A tryptophan on one strand of the Eubacteriales phage head closure protein marked the binding site, together with several arginines and the target's N-terminal loop. The binder was a helical minibinder of 66 residues. All structures and binding outcomes described here were computed rather than measured.

Target sequence: MRVSRLNHRVTIQRYAEYEDDHGISREGWVDLKTVWCSMNNLYGKEYWEAKQYSAENTIEFVIRYNACKDLSVNGYRLKQGNRLFNITSIDNVQYNNEMLKIKAIEVIA

Starting binder: PDELADEFEELANFLDDDDDDYVWRLYMEIFEALERGASPAYIRLLLRRFREAIEEALRKRAAAAQ

Modelled complex:
């Protein structure tokens, strides 16, 4: 099948300027939208390759191609509950515009 | 066999991440039924329900846009 298991939710955040309750310009991470996704750990060859760069804790998220317009590595990140993920790559090569693959590394405190 | 998967994929293109959980539960049930090779009759039943749910979701979104 050209579609994926979509059994998790993840929130896409954008780094943006906004106005607080007092009209003062602030900047920071704001929630853009929450989307259905799959989440998979790396394994096999991909895991070993990522480990060479200390990125073996990378998570692959799969979302619908049209779930978030203009999603990019810069200026966006993923949030799930208290878990935050910095995006490292997005596979924009879509046959029939079905799914988008996002690699992200969890921010560990 | 390929026809059922093709219909599922076609209907899935109309999903919205804000559609009701019922629609998304049907998506996952059909996905898993196809993955495990469930009977064509069962998958056709689920697809009919999914098409109806998608059509209702589209009507709700169209009404909200007016």
């Amino acid at each position: 099948m050209r579609v994926s298991r979509l059994n998790h939710r993840v929130t896409i955040q954008r780094y943006a300027e906004y106005e607080d309750d007092h009209g003062i310009s602030r900047e920071g991470w704001v929630d853009l939208k929450t989307v259905w996704c799959s989440m998979n750990n790396l394994y096999g060859k991909e895991y070993w390759e990522a480990k060479q760069y200390s990125a073996e804790n990378t998570i692959e998220f799969v979302i619908r191609y049209n779930a978030c317009k203009d999603l990019s590595v810069n200026g966006y990140r993923l949030k799930q509950g208290n878990r935050l993920f910095n995006i490292t790559s997005i596979d924009n090569v879509q046959y029939n515009n079905e799914m988008l693959k996002i690699k992200a590394i969890e921010v560990i405190a | 066999p390929d026809e059922l998967a093709d219909e599922f994929e076609e209907l899935a293109n109309f999903l919205d991440d804000d559609d009701d959980d019922y629609v998304w539960r049907l998506y996952m049930e059909i996905f898993e039924a196809l993955e495990r090779g469930a009977s064509p009759a069962y998958i056709r039943l689920l697809l009919r329900r999914f098409r109806e749910a998608i059509e209702e979701a589209l009507r709700k979104r169209a009404a909200a846009a007016q």

The binder's first two helices lay against target residues Met1 to Asn7, while the loop between them reached the target's Trp36 and Arg64. Each mutant was compared with the baseline, the best design so far. Below, substituted residues are the binder's and their contact partners the target's.

The first mutant combined Asp6→Phe, Glu9→Asp and Asp16→Ile. Glu9 had bonded to both the side chain and backbone of Arg2, while the aspartates made little contact. Predicted binding was greatly reduced, with no reliable pose. Shortening Glu9 may have put Arg2 out of reach.

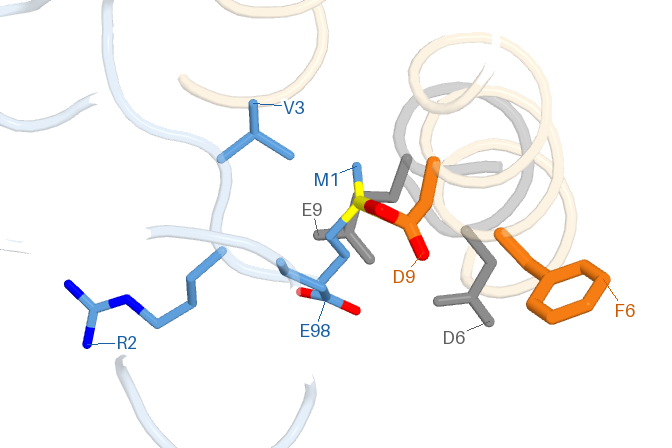
Glu9→Asp and Asp6→Phe, with old side chains gray, new ones orange, and target Met1, Arg2, Val3 and Glu98 blue. The close-ups each come from a single predicted structure, whose polar contacts are dashed; the text counts only contacts that most of the models share.

Asp17→Ser, Trp24→Leu and Tyr27→Trp came next. Asp17 had bonded to Arg9, Trp36 and Arg64, and both rings had rested on Leu6. This mutant ranked far lower and could not be placed with confidence, perhaps because several anchors changed together.

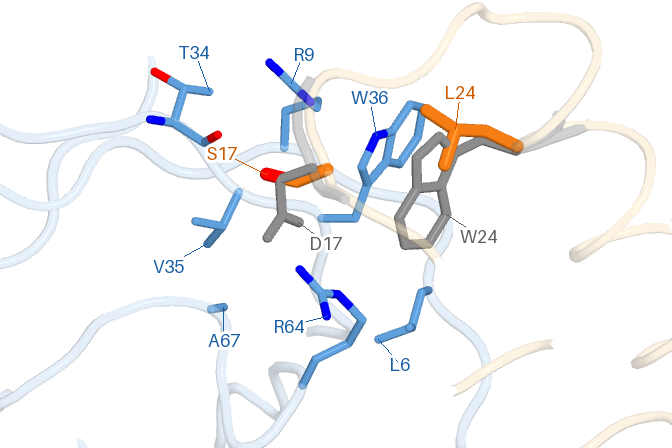
Asp17→Ser and Trp24→Leu, overlaid on the earlier pose, with target Leu6, Trp36 and Arg64.

Phe8→Tyr added a hydroxyl to a ring lying against Met1 and Val3. It was predicted to bind more weakly. Tyrosine kept only Val3, and binder Glu9 lost its salt bridge to Arg2, suggesting that a polar tip suited this greasy patch poorly.

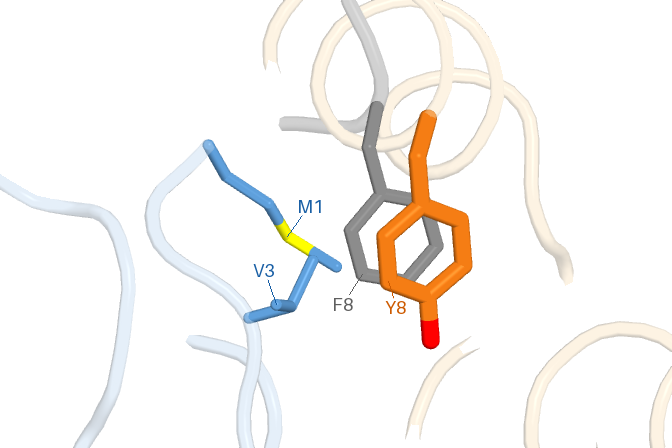
Phe8→Tyr beside target Met1 and Val3.

Ala5→Met, Phe31→Ile and Leu34→Tyr changed a noncontacting residue, a ring spanning Met1 and Val3 through Arg5, and a leucine touching Met1. Expected affinity fell sharply, and no dependable pose emerged. Isoleucine probably could not cover the same surface, though its effect was not isolated.

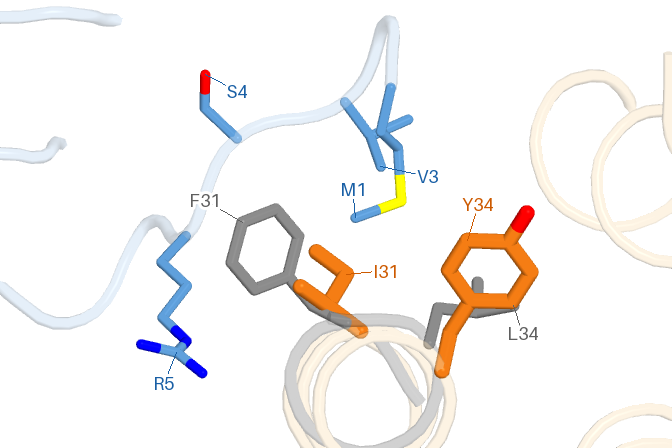
Phe31→Ile and Leu34→Tyr with target Met1, Val3 and Arg5.

Phe8→Ile, Asp21→Glu and Tyr27→Phe altered the ring on Met1 and Val3, an acid grazing Trp36, and a tyrosine hydrogen-bonded to the Ser4 backbone. The set was predicted to destabilize the complex severely. The pose was uncertain, but losing the tyrosine hydroxyl plausibly contributed.

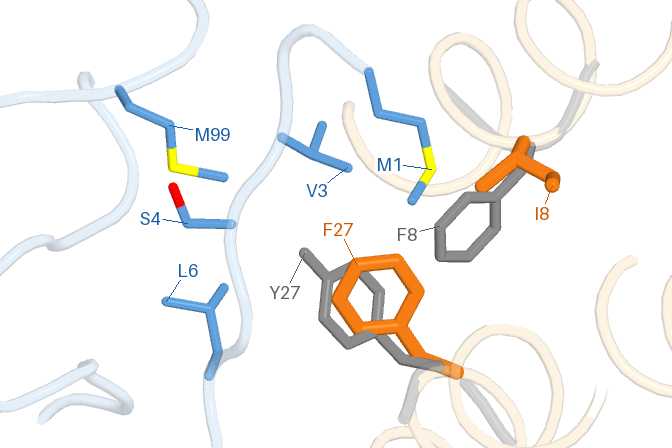
Tyr27→Phe and Phe8→Ile, overlaid on the earlier pose, with target Met1, Val3 and Ser4.

Asp17→Gln, Glu32→Lys and Glu35→Asp all changed salt-bridging residues, the first paired with Arg64 and the others with Arg5. The mutant ranked far lower, without a convincing pose. Removing negative charge and adding a lysine likely suited these arginines badly.

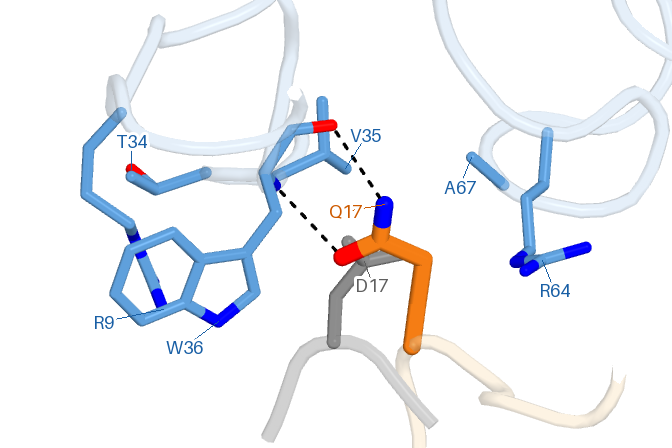
Asp17→Gln among target Arg9, Trp36 and Arg64.

Glu9→His, on its own, replaced the acid holding Arg2. Predicted binding was reduced. Histidine hydrogen-bonded to Glu98 instead, apparently a poor trade for a salt bridge and a backbone bond.

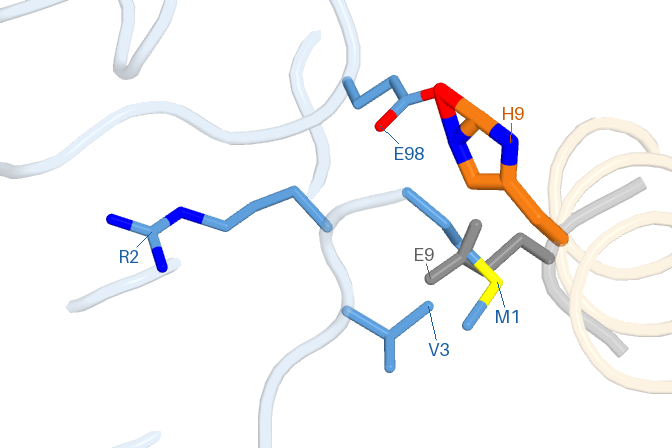
Glu9→His with target Arg2 and Glu98.

Asn13→Arg lengthened a side chain that had only brushed Glu98. The mutant ranked higher and became the baseline. Arginine made no persistent contact in this model, so the contacts left the gain unexplained.

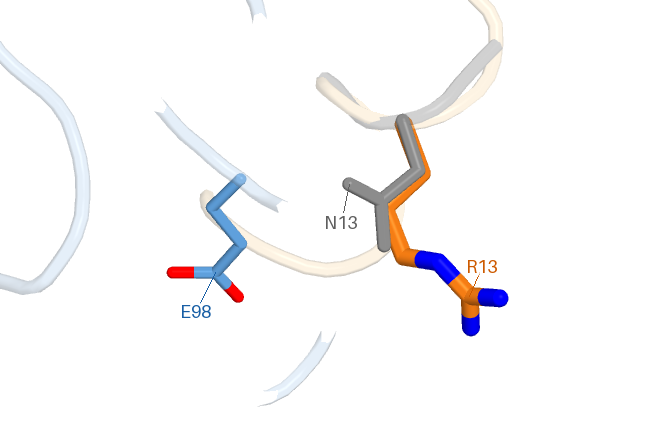
Asn13→Arg near target Glu98.

Asp16→His, Tyr27→Ile and Glu32→Arg replaced a marginal neighbor of Arg64, the ring on Ser4 and Leu6, and a partner of Arg5. They were expected to reduce affinity greatly. No pose was trustworthy, and repulsion from Arg5 was one possible cause.

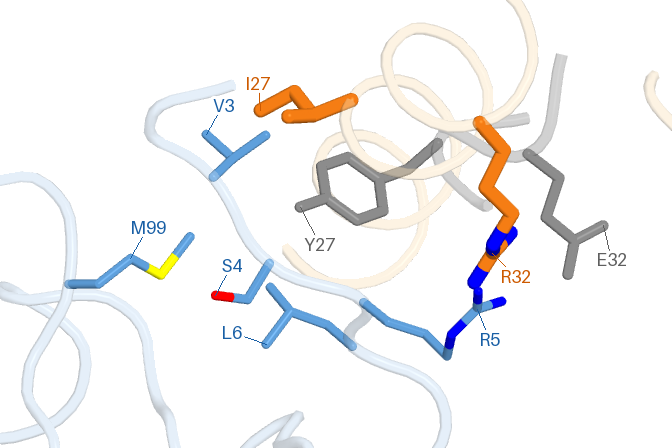
Tyr27→Ile and Glu32→Arg, overlaid on the earlier pose, with target Ser4, Arg5 and Leu6.

Asp21→Pro, Met28→Asn and Phe31→Tyr all fell in the second helix. Asp21 had grazed Trp36, Met28 had touched Arg5 through Asn7, and Phe31 had covered the N-terminal loop. Predicted binding improved, and all three were carried forward. Asn28 hydrogen-bonded to the Leu6 backbone and Tyr31 kept the ring's contacts, although binder Glu35 lost its bridge to Arg5. The new bond may have helped, as may proline's rigidity near the helix start.

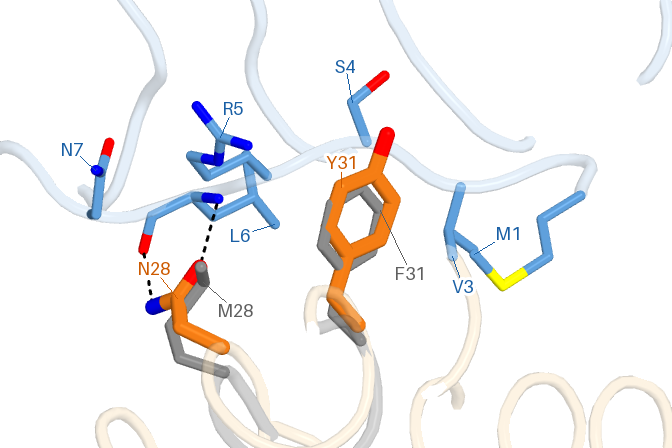
Phe31→Tyr and Met28→Asn along target Met1 and Val3 through Asn7.

Phe8→Tyr, Asp17→Glu and Tyr31→Ala altered two rings on Met1 and Val3 and the acid paired with Arg64. This combination ranked far lower. Neither Tyr8 nor Ala31 held the target, and Glu17 lacked the salt bridge, so charge alone seemed insufficient there.

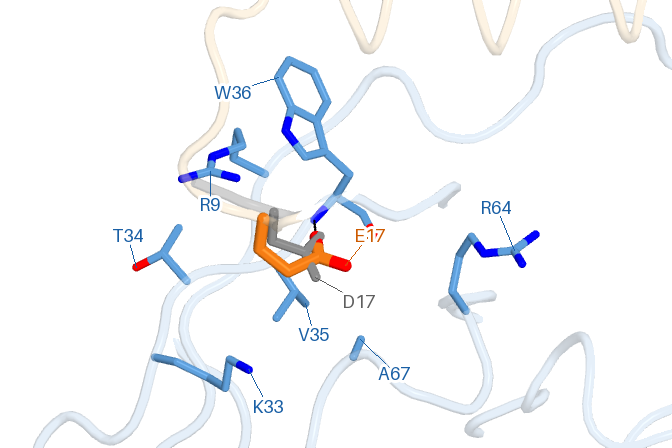
Asp17→Glu with target Lys33, Val35, Trp36 and Arg64.

Asp16→Trp, Asn28→Gln and Tyr31→Trp enlarged residues that had, respectively, skimmed Arg64, bonded to Leu6 and covered the N-terminal loop. Much weaker binding was predicted. Gln28 and Trp31 retained most contacts and Trp16 made none, while binder Phe8 slipped off Val3. The extra bulk may have disturbed the first helix's fit.

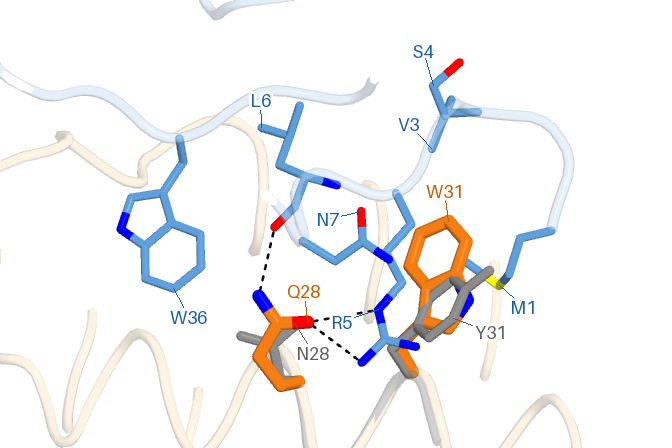
Tyr31→Trp and Asn28→Gln, with the old binder overlaid on the new pose, beside target Val3 through Asn7.

Leu15→Met, Trp24→Phe and Glu32→Asp followed. The Leu15 backbone had bonded to Arg64, Trp24 had lain against Leu6 and Trp36, and Glu32 had paired with Arg5. Together they were predicted to stabilize the complex, giving a new baseline. Those contacts survived, Phe24 also reached Arg64, and binder Pro21 settled against Trp36. The smaller ring perhaps allowed a closer fit, but no substitution could be credited alone.

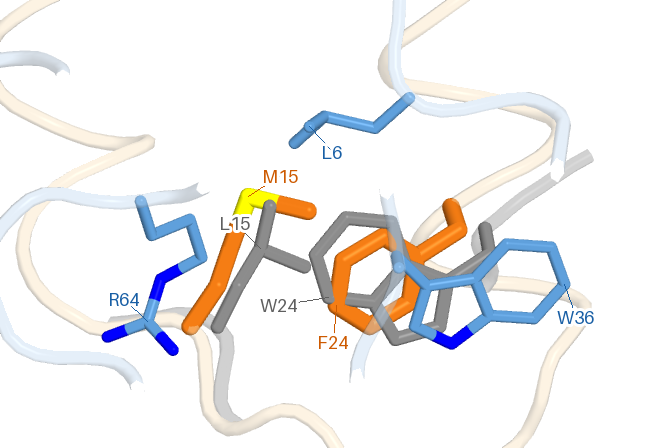
Trp24→Phe and Leu15→Met with target Leu6, Trp36 and Arg64.

Ala5→Glu, Phe24→Leu and Tyr31→Gln changed a slight contact with Met1 and the rings on Trp36 and the N-terminal loop. Predicted binding dropped steeply. The binder shifted, Glu5 made no steady contact, Leu24 lost Arg64, and Gln31 hardly reached the target, suggesting that the rings had helped set the pose.

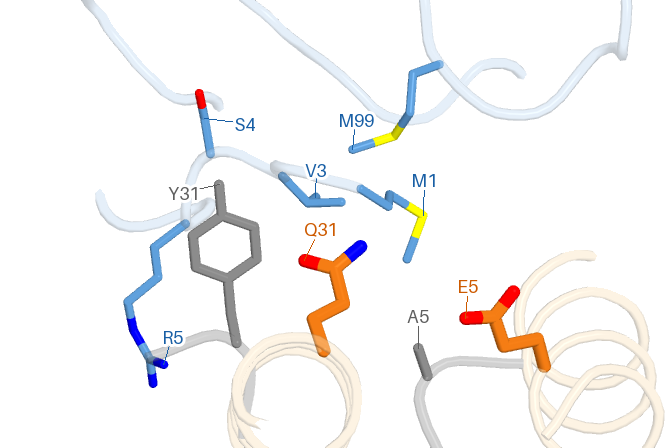
Tyr31→Gln and Ala5→Glu with target Met1, Val3 and Met99.

Asp16→Leu changed only a loop residue at the fringe of Arg64. The mutant ranked far lower. Leucine was just as peripheral, so contacts offered no explanation. Aspartate may have supported the loop's shape or its attraction to the arginine-rich site, consistent with the earlier isoleucine, histidine and tryptophan mutants.

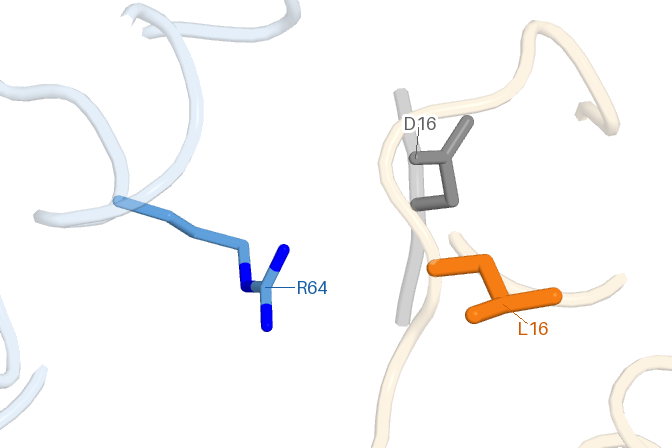
Asp16→Leu beside target Arg64.

Glu9→Ser accompanied two reversions, Arg13→Asn and Phe24→Trp. Glu9 had held Arg2, Arg13 had by now formed a salt bridge with Glu98, and Phe24 had touched Leu6, Trp36 and Arg64. Expected affinity was much reduced. Tryptophan preserved the packing, but both salt bridges vanished, making them the likelier cause.

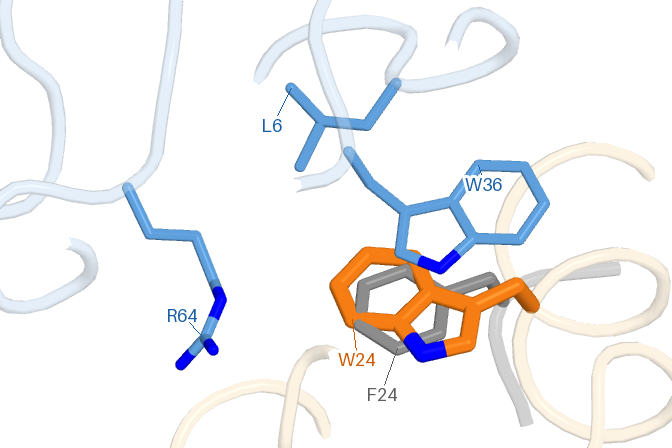
Phe24→Trp among target Leu6, Trp36 and Arg64.

Glu9→Asp, Tyr31→Ala and Asp32→Glu altered the partners of Arg2, the N-terminal loop and Arg5, respectively. The mutant was predicted to bind more weakly. Asp9 lost contact, Ala31 kept only Val3 and Arg5, and Glu32 merely grazed Arg5. Lost packing and charge pairing probably both mattered, although Glu32 had bridged Arg5 in earlier baselines.

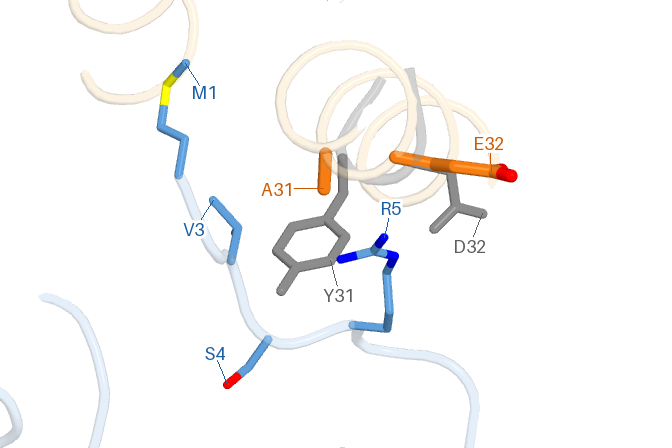
Tyr31→Ala and Asp32→Glu with target Met1, Val3 and Arg5.

Glu9→Lys, Asp17→His and Phe24→Tyr replaced the acids on Arg2 and Arg64 and the ring on Leu6, Trp36 and Arg64. The result ranked far lower. Both salt bridges disappeared and Tyr24 no longer touched Arg64, again suggesting that the arginines favored acidic partners.

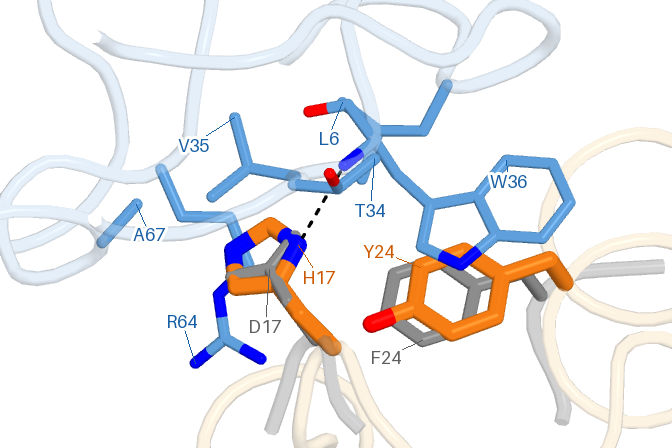
Asp17→His and Phe24→Tyr with target Leu6, Trp36 and Arg64.

The best design carried Asn13→Arg, Leu15→Met, Asp21→Pro, Trp24→Phe, Met28→Asn, Phe31→Tyr and Glu32→Asp. It ranked far higher than the start, with a confidently modelled interface.

Final binder: PDELADEFEELARFMDDDDDPYVFRLYNEIYDALERGASPAYIRLLLRRFREAIEEALRKRAAAAQ

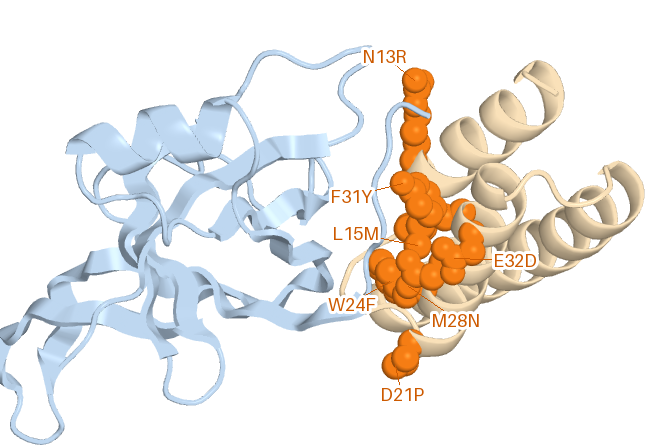
The final complex, with the target pale blue, the binder pale orange and the substituted side chains as orange spheres.

Overall, the predictions favored a binder that laid aromatic rings along the target's N-terminal loop and Trp36: Phe8, Phe24, Tyr27 and Tyr31. Binder Tyr27 and Asn28 added hydrogen bonds to that loop's backbone. Around this core, the models preferred acids facing the target's arginines, with Glu9 on Arg2, Asp17 on Arg64 and Asp32 on Arg5. Single substitutions also supported binder Arg13 and Asp16, although contacts did not explain those results. Changes to avoid were tyrosine at position 8, histidine at 9 and leucine at 16. Combined mutants argued, less directly, against replacing Asp17, swapping the rings for nonaromatic side chains, or turning the interface acids into bases.